A nanobody against a bacterial plasmid stabilization protein

The starting design was a nanobody that lay across two neighbouring surfaces of its target, a bacterial plasmid stabilization protein. Binding effects and structures were all predicted by computation, with no experimental measurement.

Target sequence: MLSLDLTKDACKFWRSLDSKQYKQISNKILSLLEDPAPSDLKALQGNDQNFFRVDVGEFRIIYRIEASTLKLALIGRRNDDTVYKQFKRKY

Starting nanobody: EVQLVESGGGLVQTGGSLRLSCTASGSIFDFLYMGWYRQVPGTQYELVAGIFDRGVIKYEDSVKGRFTISRDNAKNTLYLQMNSLKPEDTGMYYCAGYLISRNRMSWGQGTQVTVSS

Folding the sequences together gives this model.
Amino acid sequence: MLSLDLTKDACKFWRSLDSKQYKQISNKILSLLEDPAPSDLKALQGNDQNFFRVDVGEFRIIYRIEASTLKLALIGRRNDDTVYKQFKRKY
Amino acid sequence: EVQLVESGGGLVQTGGSLRLSCTASGSIFDFLYMGWYRQVPGTQYELVAGIFDRGVIKYEDSVKGRFTISRDNAKNTLYLQMNSLKPEDTGMYYCAGYLISRNRMSWGQGTQVTVSS
Repeated sequence: MLSLDLTKDACKFWRSLDSKQYKQISNKILSLLEDPAPSDLKALQGNDQNFFRVDVGEFRIIYRIEASTLKLALIGRRNDDTVYKQFKRKY
Repeated sequence: EVQLVESGGGLVQTGGSLRLSCTASGSIFDFLYMGWYRQVPGTQYELVAGIFDRGVIKYEDSVKGRFTISRDNAKNTLYLQMNSLKPEDTGMYYCAGYLISRNRMSWGQGTQVTVSS
């Protein structure tokens, strides 16, 4: 079982969601802690620092695995360039 | 430096019950998530039950209907009521929590649960 590390922005976005969406994200995060390489994961393009993405409903989670930690870099809406722009500014 | 301290483990016969407690010591903070994990001998850690600050609860399938997770925010204590215990429930049980102010998980040192046939 991996430990969890959220960025402040990811935590804030997650806590801002309505009850249904909060549950969607919460369930996905727990499943990633059990299996961080699910069948629907995608590597981010380019020579990145081993970041992956998974989609959950209308949302996208960008994360990486470091030692025994699931590091969630970003949670955002999958159809919004904001998720990609935020990731690019940090990485 | 928040410490999570588990208690309530022990030896019990099949069909018995135990109540685990996990209390945060030191500074008291808001937890986004708290959960119980177990390591069954010869296996990896598995989530037993988790609860989020907005009341979303998840149970591992094999404990549904038998175990109940709850949290008393006034006492900063997480509970796991374990009923109808089976030998397969034997393991070291860990309390874990994600503290918002630290943006990372904290883990307790564990409490042993042993279910004899």

Residues are numbered sequentially along each chain, without an antibody numbering scheme. The binder's CDR1 and CDR2 covered a helical face formed by target W14, R15, Y22, K23, S26 and L30. Its CDR3 ran beside the target's N-terminal strand, where binder M105 paired backbones with target L4, and framework residues reached target M1 and L30. Each trial altered the best design so far, the incumbent.

The first trial was Y98I in CDR3, where the tyrosine had lain against target L4, D5 and L6 and hydrogen-bonded to the L6 backbone. The substitution was predicted to improve binding and was kept. Isoleucine touched only target L4, but binder N103 now paired backbones with target L6, and binder R104 reached target D5. Removing the ring probably let the loop settle along the strand.

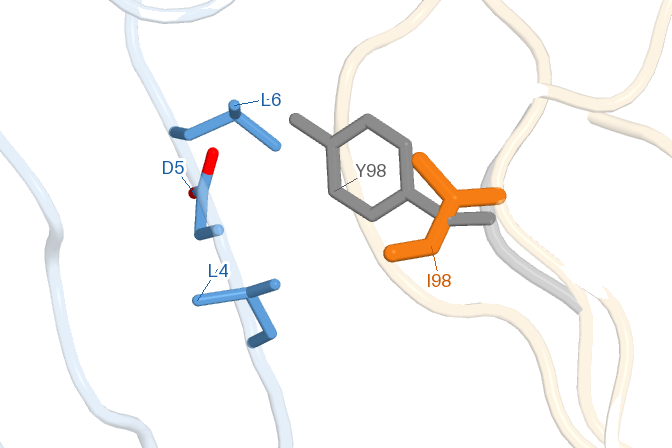
Y98I beside target L4, D5 and L6, with the old side chain gray, the new one orange and target residues blue. Here and below, any dashes link polar atoms that lie close in one sampled model; the discussion ignores those that don't recur across predictions.

V56Y in CDR2 replaced a valine resting on target Y22 and K23. Predicted affinity rose, and this became the incumbent. The tyrosine extended along target K23, S26 and N27 and hydrogen-bonded to N27, suggesting that a ring with a polar tip suited this partly polar helix surface.

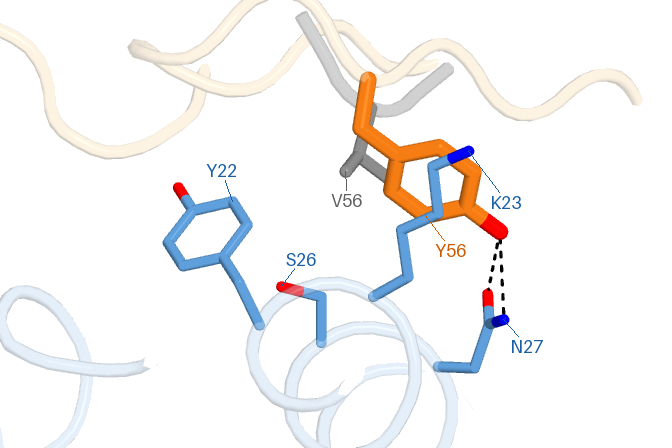
V56Y with target Y22, K23, S26 and N27.

L32T/I98M changed a CDR1 leucine touching target W14 and R15, along with the isoleucine beside target L4. The modelled interaction got much weaker. Threonine kept only target W14, while methionine reached L4, L6 and W14. Binder N103, R104 and W107 also lost contacts, but the cost could not be assigned to either substitution.

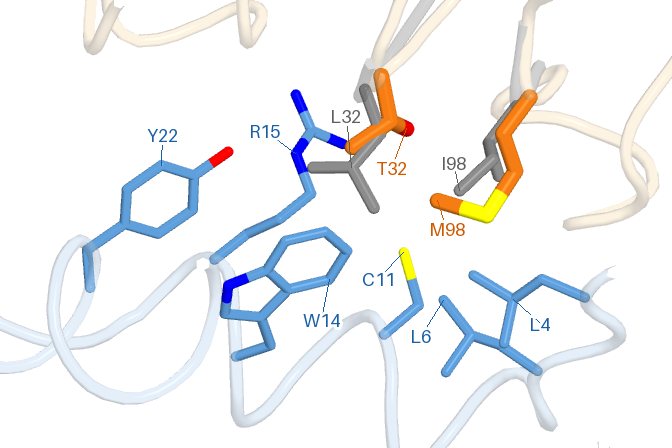
L32T/I98M among target L4, L6, C11, W14, R15 and Y22.

Next came I100L/N103R in CDR3. The isoleucine had touched target R15, and the asparagine, besides its backbone pairing, had contacted target L6, K8 and C11. The pair made a better predicted binder and was carried forward. Leucine stayed on target R15, while arginine kept the asparagine's contacts, reached target T7 and added a hydrogen bond to the L6 backbone. That extra anchoring may have helped, although the two substitutions were not separated.

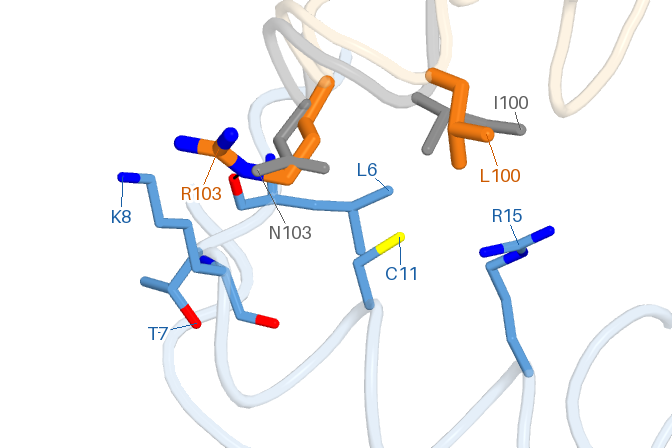
I100L/N103R near target L6, T7, K8, C11 and R15.

I98L altered a residue that by now only grazed target L4. Predicted binding was essentially unchanged, and isoleucine stayed. Leucine met target L6 and W14, but binder L32 lost W14, so the contacts may simply have been redistributed.

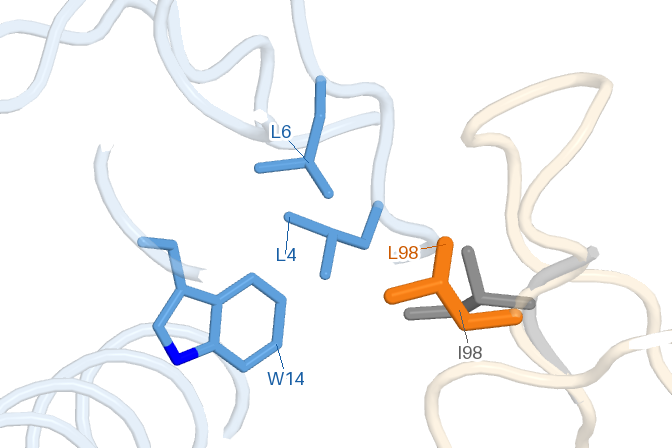
I98L with target L4, L6 and W14.

R103D replaced the arginine that stretched over target L6, T7, K8 and C11. Predicted affinity fell sharply. Aspartate retained the backbone pairing but touched only target L6, without the extra hydrogen bond. It was probably too short to cover the start of the helix, even with a charge complementary to target K8.

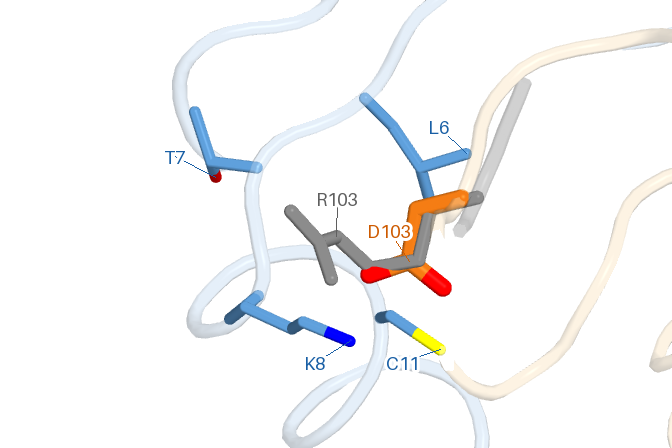
R103D beside target L6, T7, K8 and C11.

I98W returned to the isoleucine at the edge of target L4. This was a far poorer predicted binder, although tryptophan contacted target L4, L6 and C11. Considered with the original tyrosine, the result suggested that a bulky ring here interfered with the seating of CDR3.

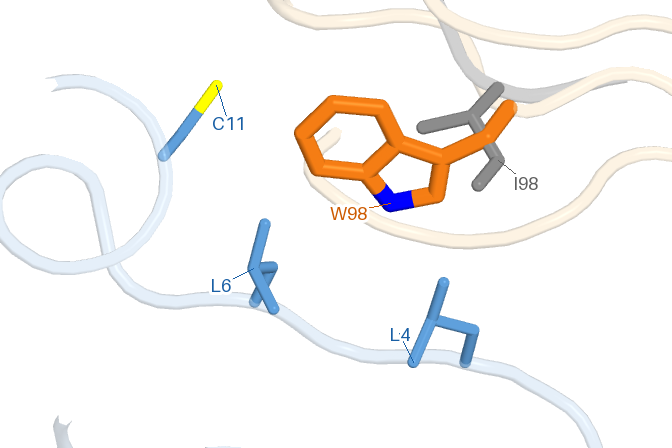
I98W against target L4, L6 and C11.

Y56V/R103N restored two starting residues, replacing the tyrosine on target K23, S26 and N27 and the arginine spanning target L6 to C11. The combination was predicted to impair binding. Valine drew back to target Y22 and K23, and asparagine touched L6 and C11. The hydrogen bond to target N27 and the extra one to L6 both disappeared, and either loss could have contributed.

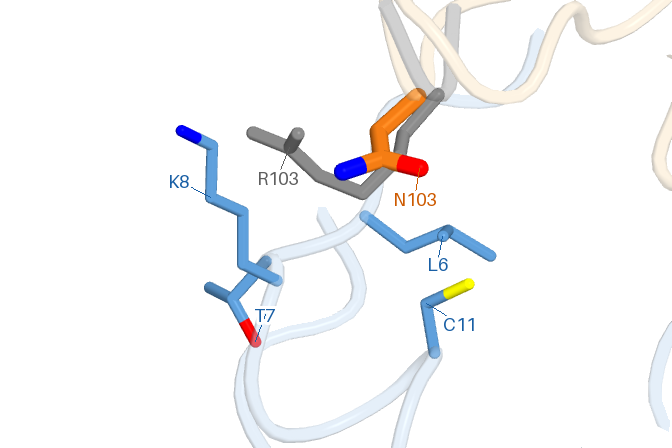
The R103N substitution of this pair, with target L6, T7, K8 and C11.

In R54F, the outgoing CDR2 arginine had hydrogen-bonded to the backbone of target R15 and L17 and leaned on Y22. The modelled interaction became far weaker, and the nanobody could not be placed reliably. Arginine had probably been engaging exposed carbonyls at the end of the helix, to which phenylalanine cannot donate hydrogen bonds.

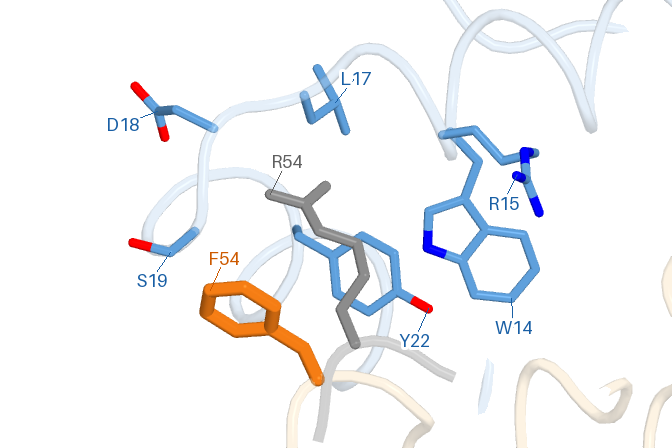
R54F near target W14, R15, L17, D18, S19 and Y22.

F52Q changed the CDR2 phenylalanine nestled among target W14, Y22, S26 and L30. Predicted affinity dropped steeply, with no dependable binding geometry. A polar amide was presumably a poor substitute for a ring in this largely hydrophobic hollow.

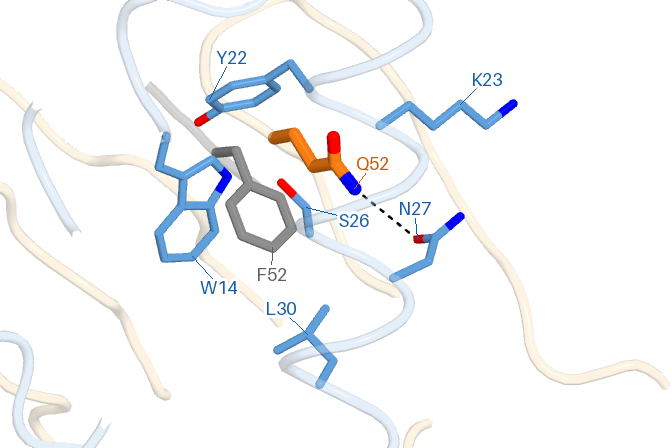
F52Q amid target W14, Y22, K23, S26, N27 and L30.

R103I again replaced the arginine lying over target L6, T7, K8 and C11. It was predicted to impair binding severely. Isoleucine preserved the backbone pairing and most of the packing but lost target T7 and the additional hydrogen bond to L6. As with aspartate, the missing feature seemed to be a long side chain able to donate hydrogen bonds.

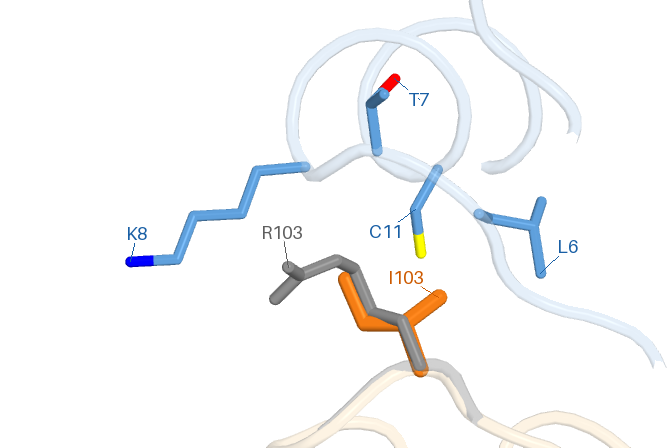
R103I with target L6, T7, K8 and C11.

Y33Q exchanged a CDR1 tyrosine whose only target partner was L30. The result was a much poorer predicted binder. Glutamine made no lasting contact with the target, so the ring's cover over that leucine probably mattered more than its modest footprint suggested.

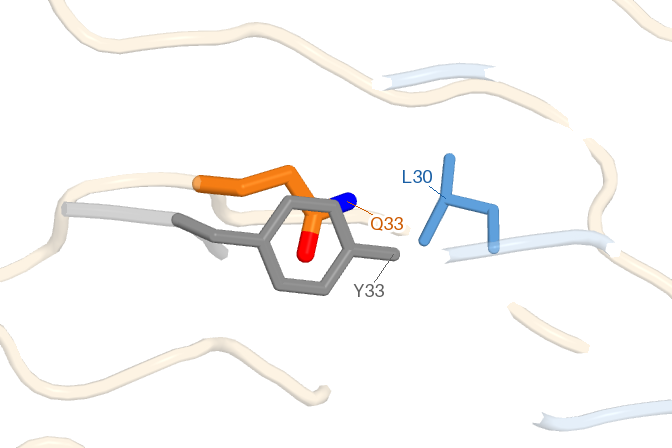
Y33Q next to target L30.

D53R/R103D swapped charges at two sites. The CDR2 aspartate had formed a salt bridge with target R15 and a hydrogen bond with Y22, while the arginine had spanned target L6 to C11. Predicted affinity fell heavily, and the model gave no trustworthy arrangement. Repulsion from target R15 was plausible, but R103D had already been costly alone, leaving the effect of D53R unknown.

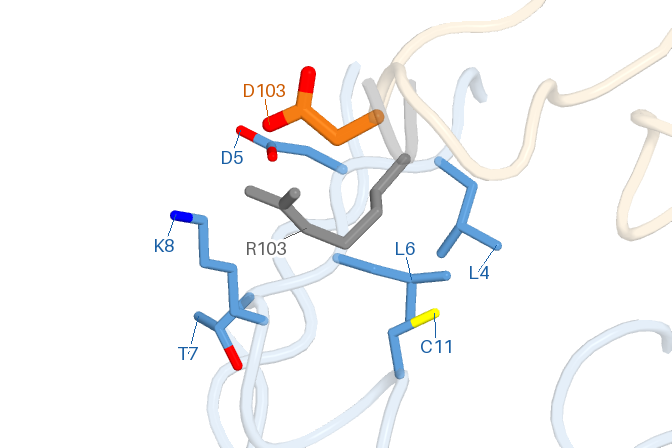
The R103D substitution of this pair, near target L4, D5, L6, T7, K8 and C11.

F52M revisited the ring between target W14, Y22, S26 and L30. The modelled interaction got weaker. Methionine held target W14 and Y22 but lost S26 and L30, and binder R104 lost its salt bridge to target D5. A flexible hydrophobic chain apparently filled only part of the hollow.

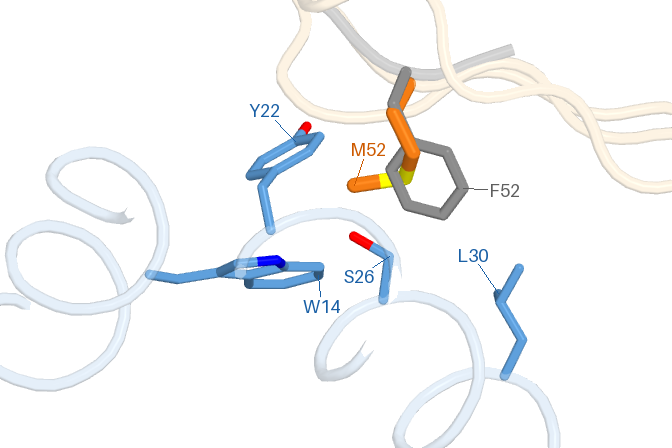
F52M among target W14, Y22, S26 and L30.

D53W replaced the aspartate bonded to target R15 and Y22. It was predicted to improve binding and became the incumbent. Tryptophan lay against target W14, R15 and Y22, binder R54 gained a backbone hydrogen bond to Y22, and binder L32 shifted from target W14 to C11. Broad contact with the aromatics and the arginine side chain probably outweighed an exposed salt bridge.

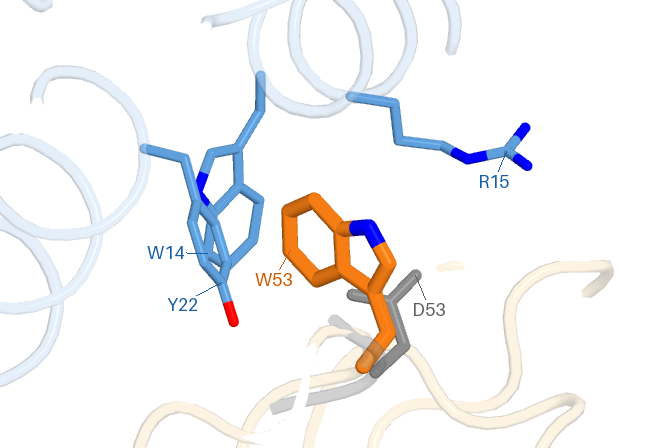
D53W against target W14, R15 and Y22.

L32K/G55Q altered the leucine now on target C11 and R15 and a CDR2 glycine that just brushed target Y22. The variant was a far poorer predicted binder, with an uncertain placement. Lysine beside target R15 may have been repelled, or the loop may have needed glycine's flexibility; the trial could not distinguish these.

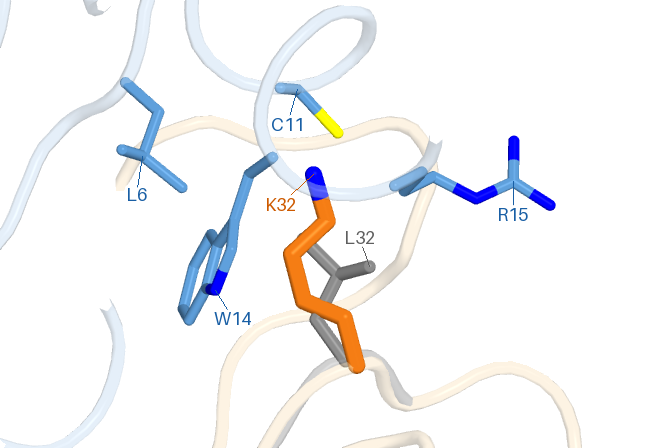
L32K near target L6, C11, W14 and R15, with the variant laid onto the earlier design's pose.

W53V replaced the tryptophan covering target W14, R15 and Y22. Predicted affinity fell a long way. Valine scarcely reached target Y22, and binder R54 and Y56 lost their backbone hydrogen bonds to it. Valine offered neither tryptophan's surface nor aspartate's polar bonds, which likely explained the loss.

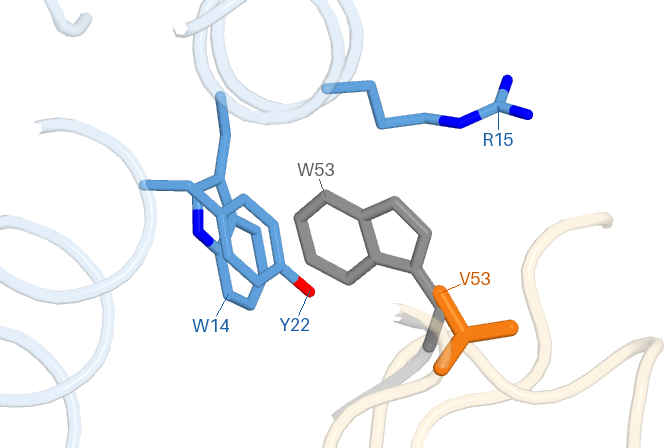
W53V with target W14, R15 and Y22.

F52Y added a hydroxyl to the ring seated among target W14, Y22, S26 and L30. The modelled interaction weakened greatly, and no convincing pose emerged. The hollow may have had neither room nor a bonding partner for the hydroxyl.

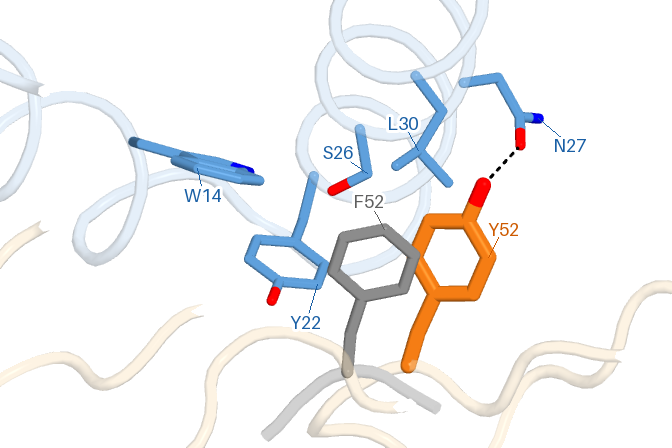
F52Y amid target W14, Y22, S26, N27 and L30.

L32I changed the branching of the leucine on target C11 and R15. Predicted affinity held about level, and leucine was retained. Isoleucine contacted target W14 instead, apparently trading one small patch for another.

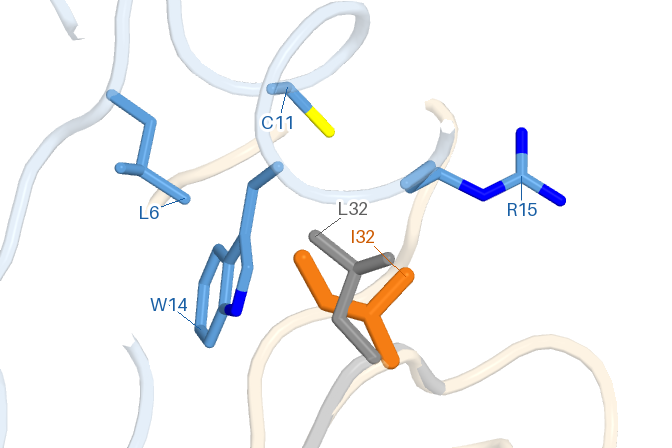
L32I near target L6, C11, W14 and R15.

The best design overall carried D53W/V56Y/Y98I/I100L/N103R. It was a far better predicted binder than the start, with a confidently modelled interface.

Final nanobody: EVQLVESGGGLVQTGGSLRLSCTASGSIFDFLYMGWYRQVPGTQYELVAGIFWRGYIKYEDSVKGRFTISRDNAKNTLYLQMNSLKPEDTGMYYCAGILLSRRRMSWGQGTQVTVSS

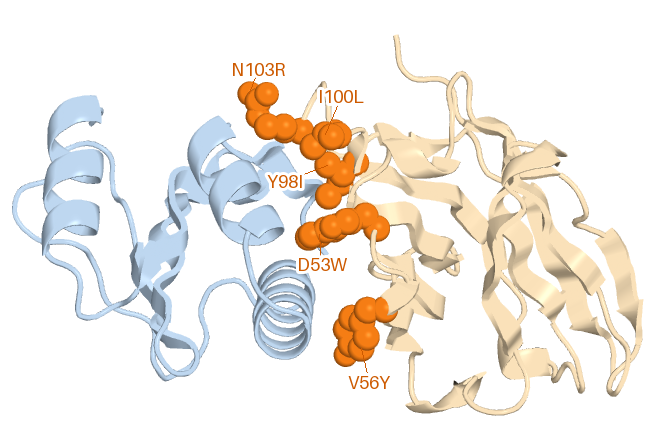
The final complex, with the target pale blue, the binder pale orange and side chains that differ from the start shown as orange spheres.

On the target's helical face, the predictions favored aromatic binder residues: F52 in the hollow between W14, Y22, S26 and L30, W53 across W14, R15 and Y22, Y33 over L30, and Y56 reaching N27. They also favored binder R54 as a hydrogen-bond donor to the target backbone at R15 and L17. Along the target's strand, they favored backbone pairing through binder R103 and M105, with the arginine's long side chain adding a bond to target L6 and binder R104 meeting target D5. Leucine or isoleucine served about equally at binder positions 32 and 98.

The predictions argued against a bulky ring at binder position 98, shorter residues at 103, valine at 53, phenylalanine at 54 and glutamine at 33. Binder position 52 accepted none of the replacements tried, even one that added only a hydroxyl.